Biochemist: The target is an ElaA family protein, with this sequence: MNWKTLDFEQLTARELYLILRARSAVFVVEQSHVHLDPDGRDETGTHVFAAEDMSRSMPVLAYARIHEGDAEDPEVVVDKILTSPLRRGDGTAHALIERVLAVTAERWPGRRVRLTAPVSLRGFYEAFGFRKTEGPFLEHGMPYIGLTRKSRQPRETSGANNAQFAPGESATTYELL

The starting minibinder is: GDEIARIMENLLAAENLAEEDIAGIAKLLYQAMIASGNVSARQQSLFRRLYEKFEDIFEKYLSKDDFEAVRRAAQ

Backbone model:
Amino acid sequence: MNWKTLDFEQLTARELYLILRARSAVFVVEQSHVHLDPDGRDETGTHVFAAEDMSRSMPVLAYARIHEGDAEDPEVVVDKILTSPLRRGDGTAHALIERVLAVTAERWPGRRVRLTAPVSLRGFYEAFGFRKTEGPFLEHGMPYIGLTRKSRQPRETSGANNAQFAPGESATTYELL
Amino acid sequence: GDEIARIMENLLAAENLAEEDIAGIAKLLYQAMIASGNVSARQQSLFRRLYEKFEDIFEKYLSKDDFEAVRRAAQ
Repeated sequence: MNWKTLDFEQLTARELYLILRARSAVFVVEQSHVHLDPDGRDETGTHVFAAEDMSRSMPVLAYARIHEGDAEDPEVVVDKILTSPLRRGDGTAHALIERVLAVTAERWPGRRVRLTAPVSLRGFYEAFGFRKTEGPFLEHGMPYIGLTRKSRQPRETSGANNAQFAPGESATTYELL
Repeated sequence: GDEIARIMENLLAAENLAEEDIAGIAKLLYQAMIASGNVSARQQSLFRRLYEKFEDIFEKYLSKDDFEAVRRAAQ
């Protein structure tokens, strides 16, 4: 399984197509949720994904999108987390989150990492050091929570900056990990 | 469909949820039912079942006012 971490401008057209195809297959078709999945935030995102053969129309097997914070919202945000239906229950989702966290630690040392997820995935993310910081709230007819992970660096402050989660940053359901 | 009823059914069938999350979801469902202004017989029956199954958890994790409100709604 070949992992890549690319900013938007580094993606080939084929890579972008395969990423968007995987997100459509999982978030729109499998989850039966009619929405516009490309939400205008891909162009500023960092894309972490795995595929076995990018020279064919093989689907992306695992994917997540990372957003760098800014001065007003300094947290790193991870969303669009998915695994292929063919790669569930086999450690692929764990490898995805490990790689995402390694990327965030390398590129934005000291930053807190935030995501939202179905309540059923709380235990999965807690194993990586995330803790519930918000919710529950309803998202697409499902109960979700916000989860935050402190940096492992000693000078990271766990923020009094409890900036409210933006509603459009929902993560995937556990049944898809 | 009836998203509130579906969430209640899933909660009744759930395993391995933290107790505080069970209570939090119940409060969320109660608030959604009030906000709708139209509680179906199915929703009422399911909410009563939730209360019967999780009463001790609700008492432990909900505020006194929220627990009383949830208890009355399960009547």

Structural biologist: Every structure and outcome here is a prediction, and none has been confirmed by experiment.

Biochemist: What do the binder mutations L17V and D21N do?

Structural biologist: Residues numbered above 100 belong to the target. The binder's loop residue L17 rests on V119, while D21, in helix 2, touches V119 and forms salt bridges with R122 and K132. The modelled interaction gets much weaker, and the starting design remains the incumbent. No reliable pose emerges. Losing the charge is a plausible cause, though the shorter valine may contribute.

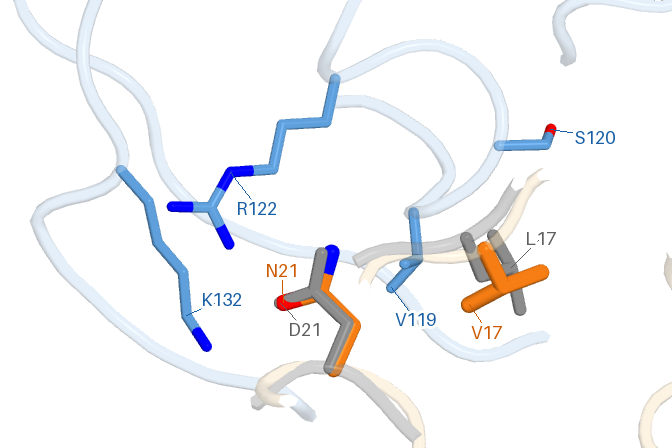
D21N and L17V overlaid on the earlier pose near V119, R122 and K132, with old side chains gray, new ones orange and target residues blue. The close-ups each come from a single predicted structure, whose polar contacts are dashed; some don't hold up in repeat predictions, and the text doesn't count them.

Biochemist: What about R6N with L28A?

Structural biologist: R6, in helix 1, grazes G141, and L28, in helix 2, lies against P136, F137 and L138. The modelled interface improves, making this the incumbent. N6 has no lasting contact and A28 keeps only L138, but the binder's L29 now reaches L138 too. Less bulk may let the helix settle differently, although either mutation could be responsible.

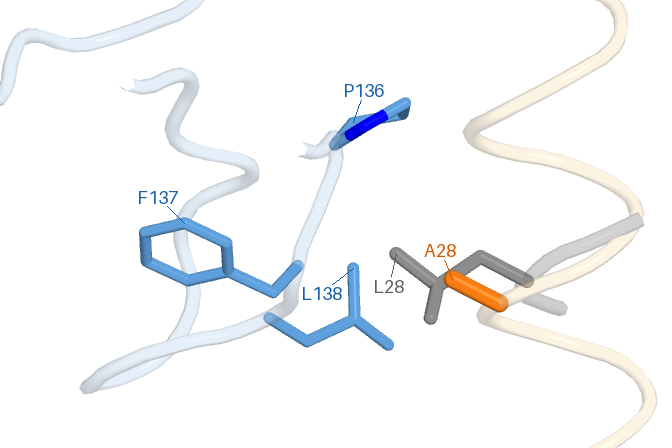
L28A beside the target's P136, F137 and L138.

Biochemist: And N16D with A28L?

Structural biologist: N16 is a loop residue without steady target contact, and A28 touches L138. This pair is expected to reduce affinity. The restored leucine regains P136 and F137, but the binder's I7 and L29 both lose L138. That suggests a large residue at 28 displaces its neighbours, though D16, still out of contact, may play a part.

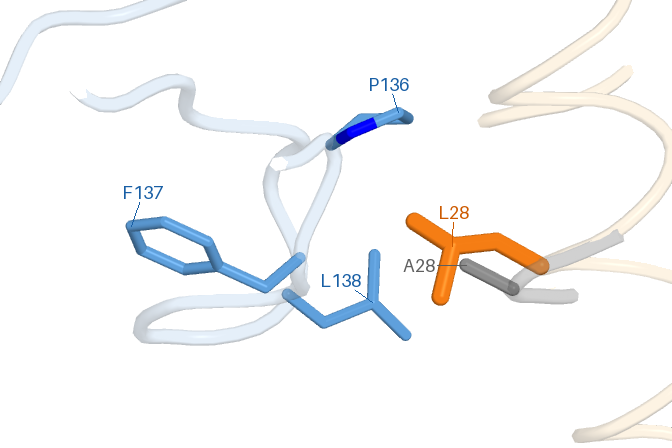
A28L with P136, F137 and L138 of the target.

Biochemist: How does I7V with L46E fare?

Structural biologist: I7, in helix 1, nestles against L138, G141 and M142, whereas L46, in helix 3, has no stable target contact. The modelled interaction gets weaker. V7 retains only G141, although L17 picks up S120. Valine probably covers too little of this nonpolar patch, and E46 could also unsettle the binder's fold.

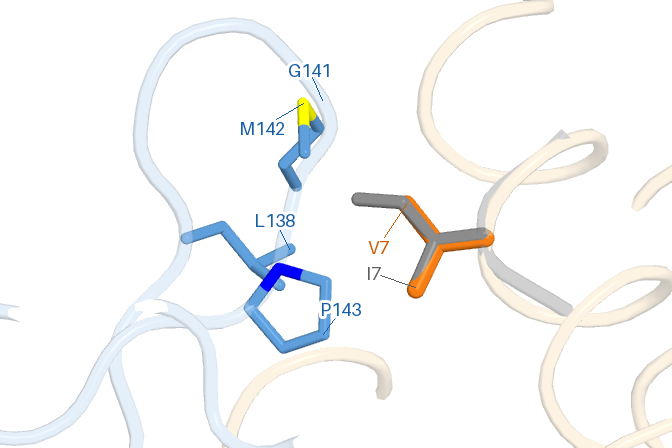
I7V near L138, G141, M142 and P143, with the old binder overlaid on the new pose.

Biochemist: What does L29M do alone?

Structural biologist: L29, in helix 2, sits against L138. The modelled interface deteriorates sharply. Methionine only brushes L138, so its flexible, unbranched chain seems a poor substitute for leucine's shape.

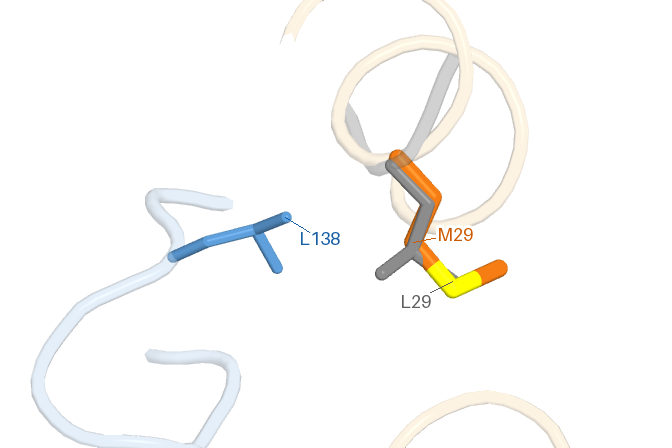
L29M next to the target's L138.

Biochemist: Suppose D21L is combined with I25W?

Structural biologist: D21 pairs with R122 and K132, and I25, a turn along helix 2, contacts V119, P136 and P143. Predicted affinity falls steeply, and the binder cannot be placed with confidence. Leucine cannot form salt bridges and tryptophan may be too big, so either could explain it.

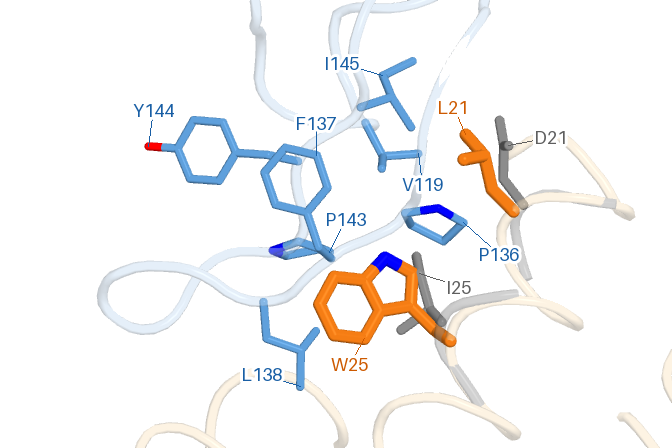
D21L and I25W overlaid on the earlier pose near V119, P136, L138 and P143.

Biochemist: And I25T with K64P?

Structural biologist: I25 has those same three partners, while K64, in helix 4, makes no steady target contact. The modelled interaction gets stronger, and this variant becomes the incumbent. T25 touches just P143, and P64 stays out of contact. A smaller, more polar residue may fit better at 25, or proline may influence the fold. The contacts don't settle it.

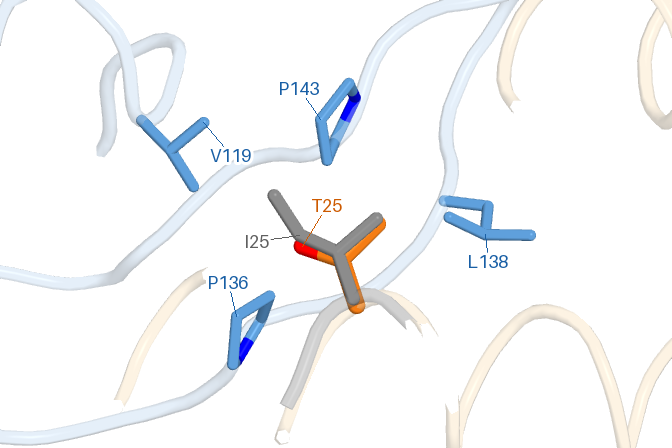
I25T among the target's V119, P136, L138 and P143.

Biochemist: What happens with N10Y?

Structural biologist: N10, in helix 1, has no lasting partner on the target. The mutation is expected to enhance affinity and is carried forward. Tyrosine lies against M142 and P143, and the binder's A18 gains contact with R122. The ring probably covers nonpolar surface that asparagine leaves unused.

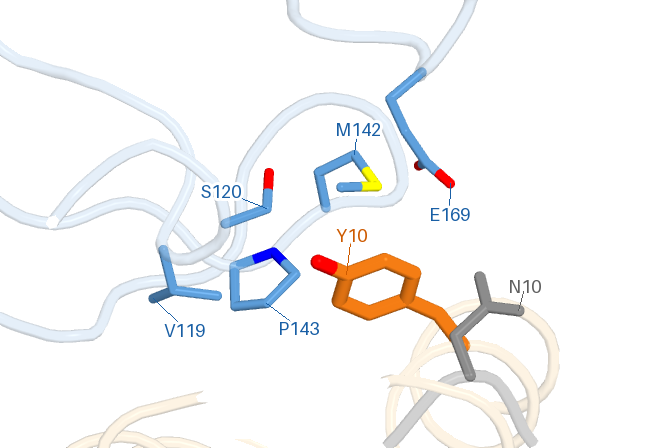
N10Y near the target's V119, S120, M142 and P143.

Biochemist: Then I7N with D21Y?

Structural biologist: I7 now touches L138, G141, M142 and P143, and D21 still bridges to R122 and K132. The modelled interface deteriorates badly, leaving no dependable pose. A polar amide on a nonpolar patch and a bulky ring in place of a charge both look unfavorable, but their effects can't be separated.

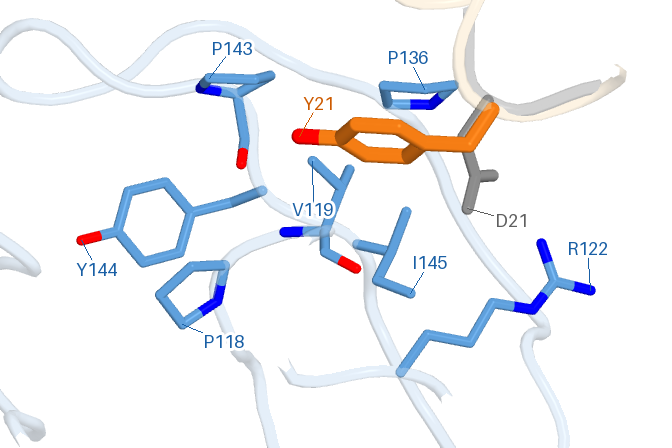
D21Y overlaid on the earlier pose near V119, R122, P136 and P143.

Biochemist: How about L17Q and A18D in the loop?

Structural biologist: L17 rests on V119 and S120, and A18 on R122. The modelled interaction gets far weaker. Q17 scarcely reaches V119. D18 forms a salt bridge with R122, but the binder's E20 loses its packing there and its bridge to K132. The added acid may compete with E20, while glutamine gives up nonpolar contact.

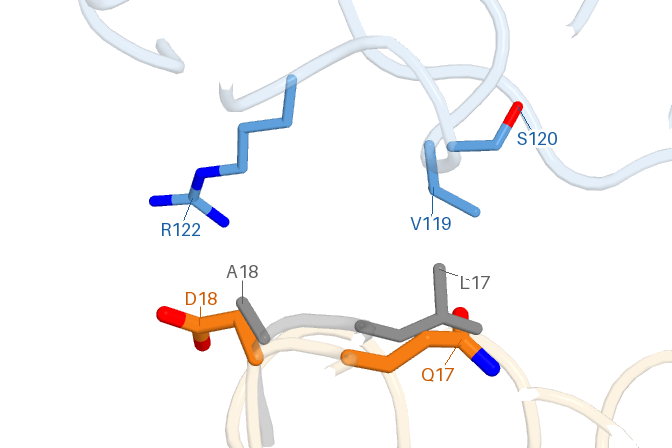
L17Q and A18D beside V119, S120 and R122.

Biochemist: What of E20L with A32G?

Structural biologist: Both are in helix 2, where E20 forms salt bridges with R122 and K132, and A32 skims L138. The pair is expected to reduce affinity greatly. Neither new residue holds a target contact, D21 loses K132 and A18 loses R122, though the binder's E3 gains a hydrogen bond to the H140 backbone. The charge network seems to loosen, and glycine may also destabilize the helix.

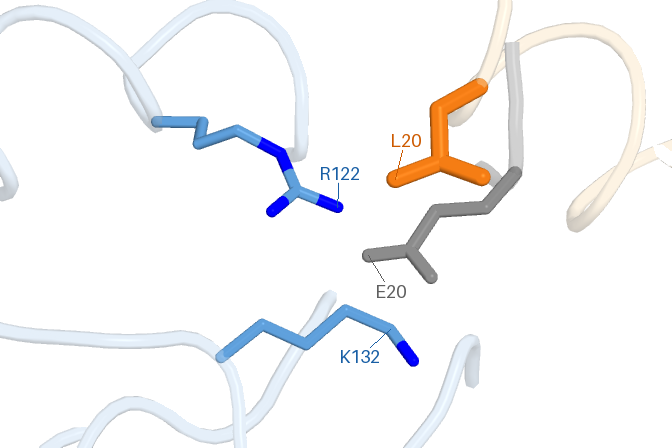
E20L with the target's R122 and K132.

Biochemist: And E3D with T25L?

Structural biologist: E3, in helix 1, leans on H140, and T25 on P143. The modelled interface deteriorates markedly. D3 shifts to G141 and L25 adds P136, while A18 and E20 lose packing on R122 and E20 loses its K132 bridge. Leucine may nudge helix 2 away from those charges, though D3 could share the blame.

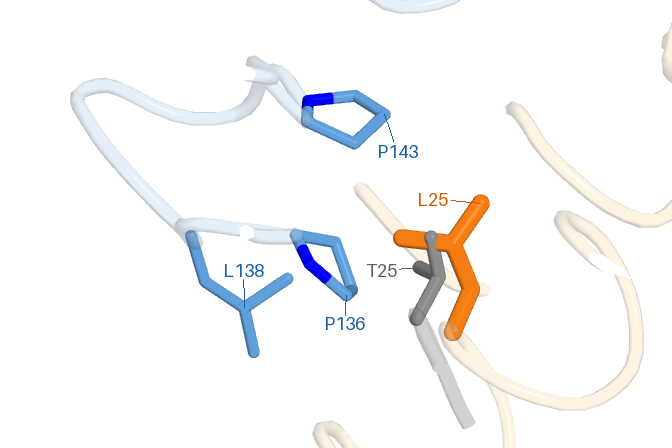
T25L near the target's P136, L138 and P143.

Biochemist: What about T25V by itself?

Structural biologist: T25 touches only P143, and valine swaps its hydroxyl for a methyl. The modelled interaction gets weaker. V25 adds P136, but E20 and D21 both lose K132, and A18 loses R122. With similar sizes, threonine's polarity appears to matter, perhaps by keeping the nearby acids well placed.

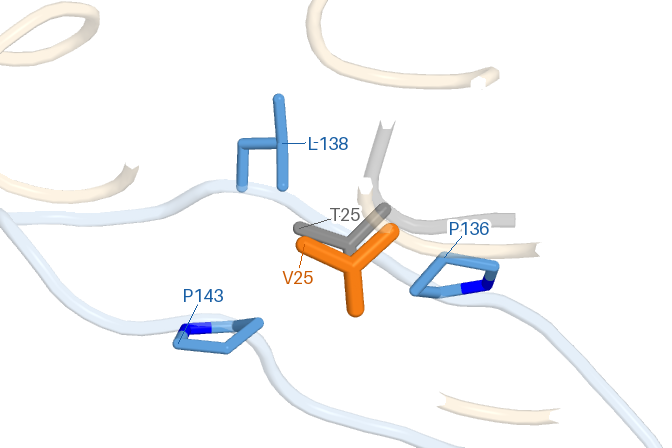
T25V alongside the target's P136, L138 and P143.

Biochemist: And E20D?

Structural biologist: E20 lies against R122 and bridges to both it and K132. Predicted affinity is essentially unchanged, so the incumbent stays. D20 loses the packing but keeps both salt bridges, suggesting that charge matters more than length here.

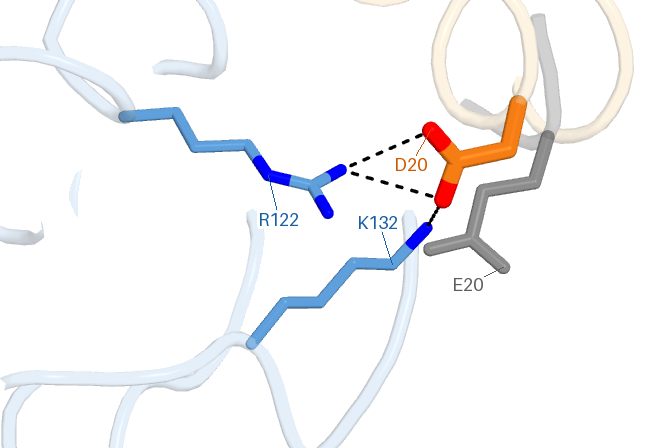
E20D facing the target's R122 and K132.

Biochemist: What does L17P with A18I do?

Structural biologist: Again, L17 covers V119 and S120, and A18 meets R122. The modelled interaction gets much weaker. P17 loses steady contact, although the binder's Y10 reaches V119. I18 keeps R122, while E20 stops packing against it. Proline may distort the loop, and isoleucine may crowd E20.

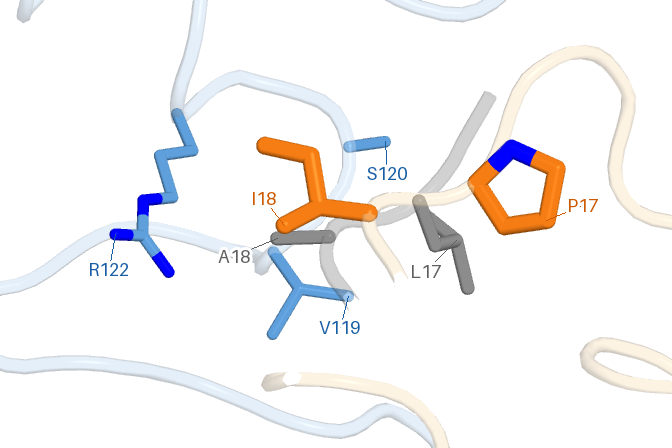
L17P and A18I near V119, S120 and R122.

Biochemist: And L17I alone?

Structural biologist: It replaces the leucine on V119 and S120 with an isomer. The modelled interface is about as good as before, and the incumbent stands. I17 keeps only V119, so nonpolar contact there is probably what counts.

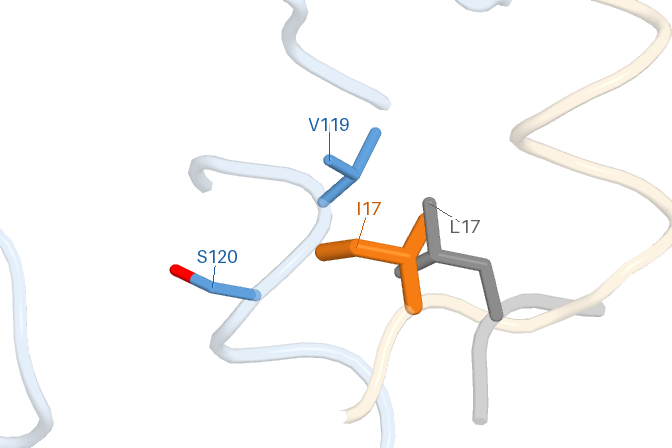
L17I beside the target's V119 and S120.

Biochemist: How does L29F fare?

Structural biologist: L29 still sits against L138. This mutation is expected to reduce affinity substantially. Phenylalanine makes only glancing contact with L138, and the binder's I7 loses M142. As with methionine, being hydrophobic seems insufficient without the matching shape.

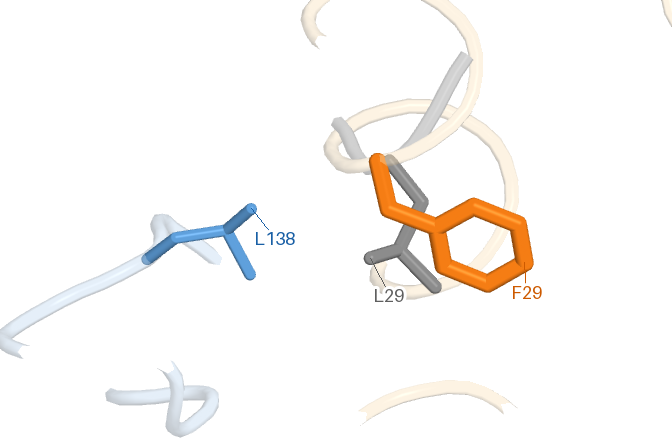
L29F next to the target's L138.

Biochemist: Which design comes out best overall?

Structural biologist: The one carrying R6N, N10Y, I25T, L28A and K64P. Its modelled interface is confident and far better than the starting one.

Its sequence is: GDEIANIMEYLLAAENLAEEDIAGTAKALYQAMIASGNVSARQQSLFRRLYEKFEDIFEKYLSPDDFEAVRRAAQ

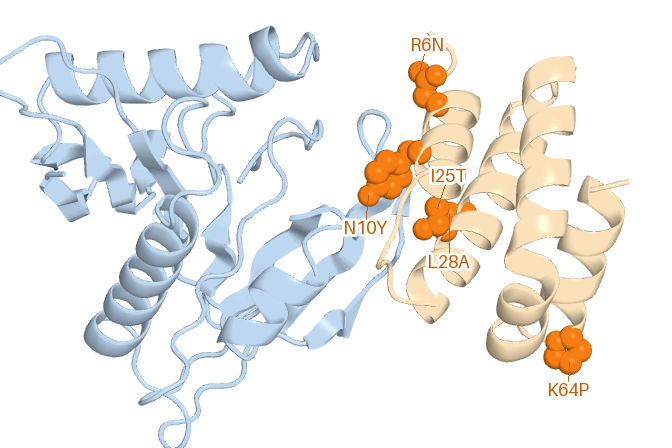
The final complex, with the target pale blue, the binder pale orange and side chains that differ from the start as orange spheres.

Biochemist: So what does this target want from a binder?

Structural biologist: The predictions favor acids at binder positions 20 and 21, facing R122 and K132, with glutamate or aspartate serving at 20. They also favor well-fitted nonpolar contacts: isoleucine at 7 on L138 and G141 through P143, tyrosine at 10 on M142 and P143, leucine or isoleucine at 17 on V119, and leucine at 29 on L138. Threonine suits 25, against P143, and alanine appears to suit 18 and 28.

They disfavor methionine or phenylalanine at 29 and valine at 25. Less certainly, since the evidence comes from paired mutations, they argue against removing either acid, shrinking 7, putting a polar residue or proline at 17, or adding bulk at 18, 25 or 28. An extra contact often fares poorly in these models when it costs the neighbours theirs.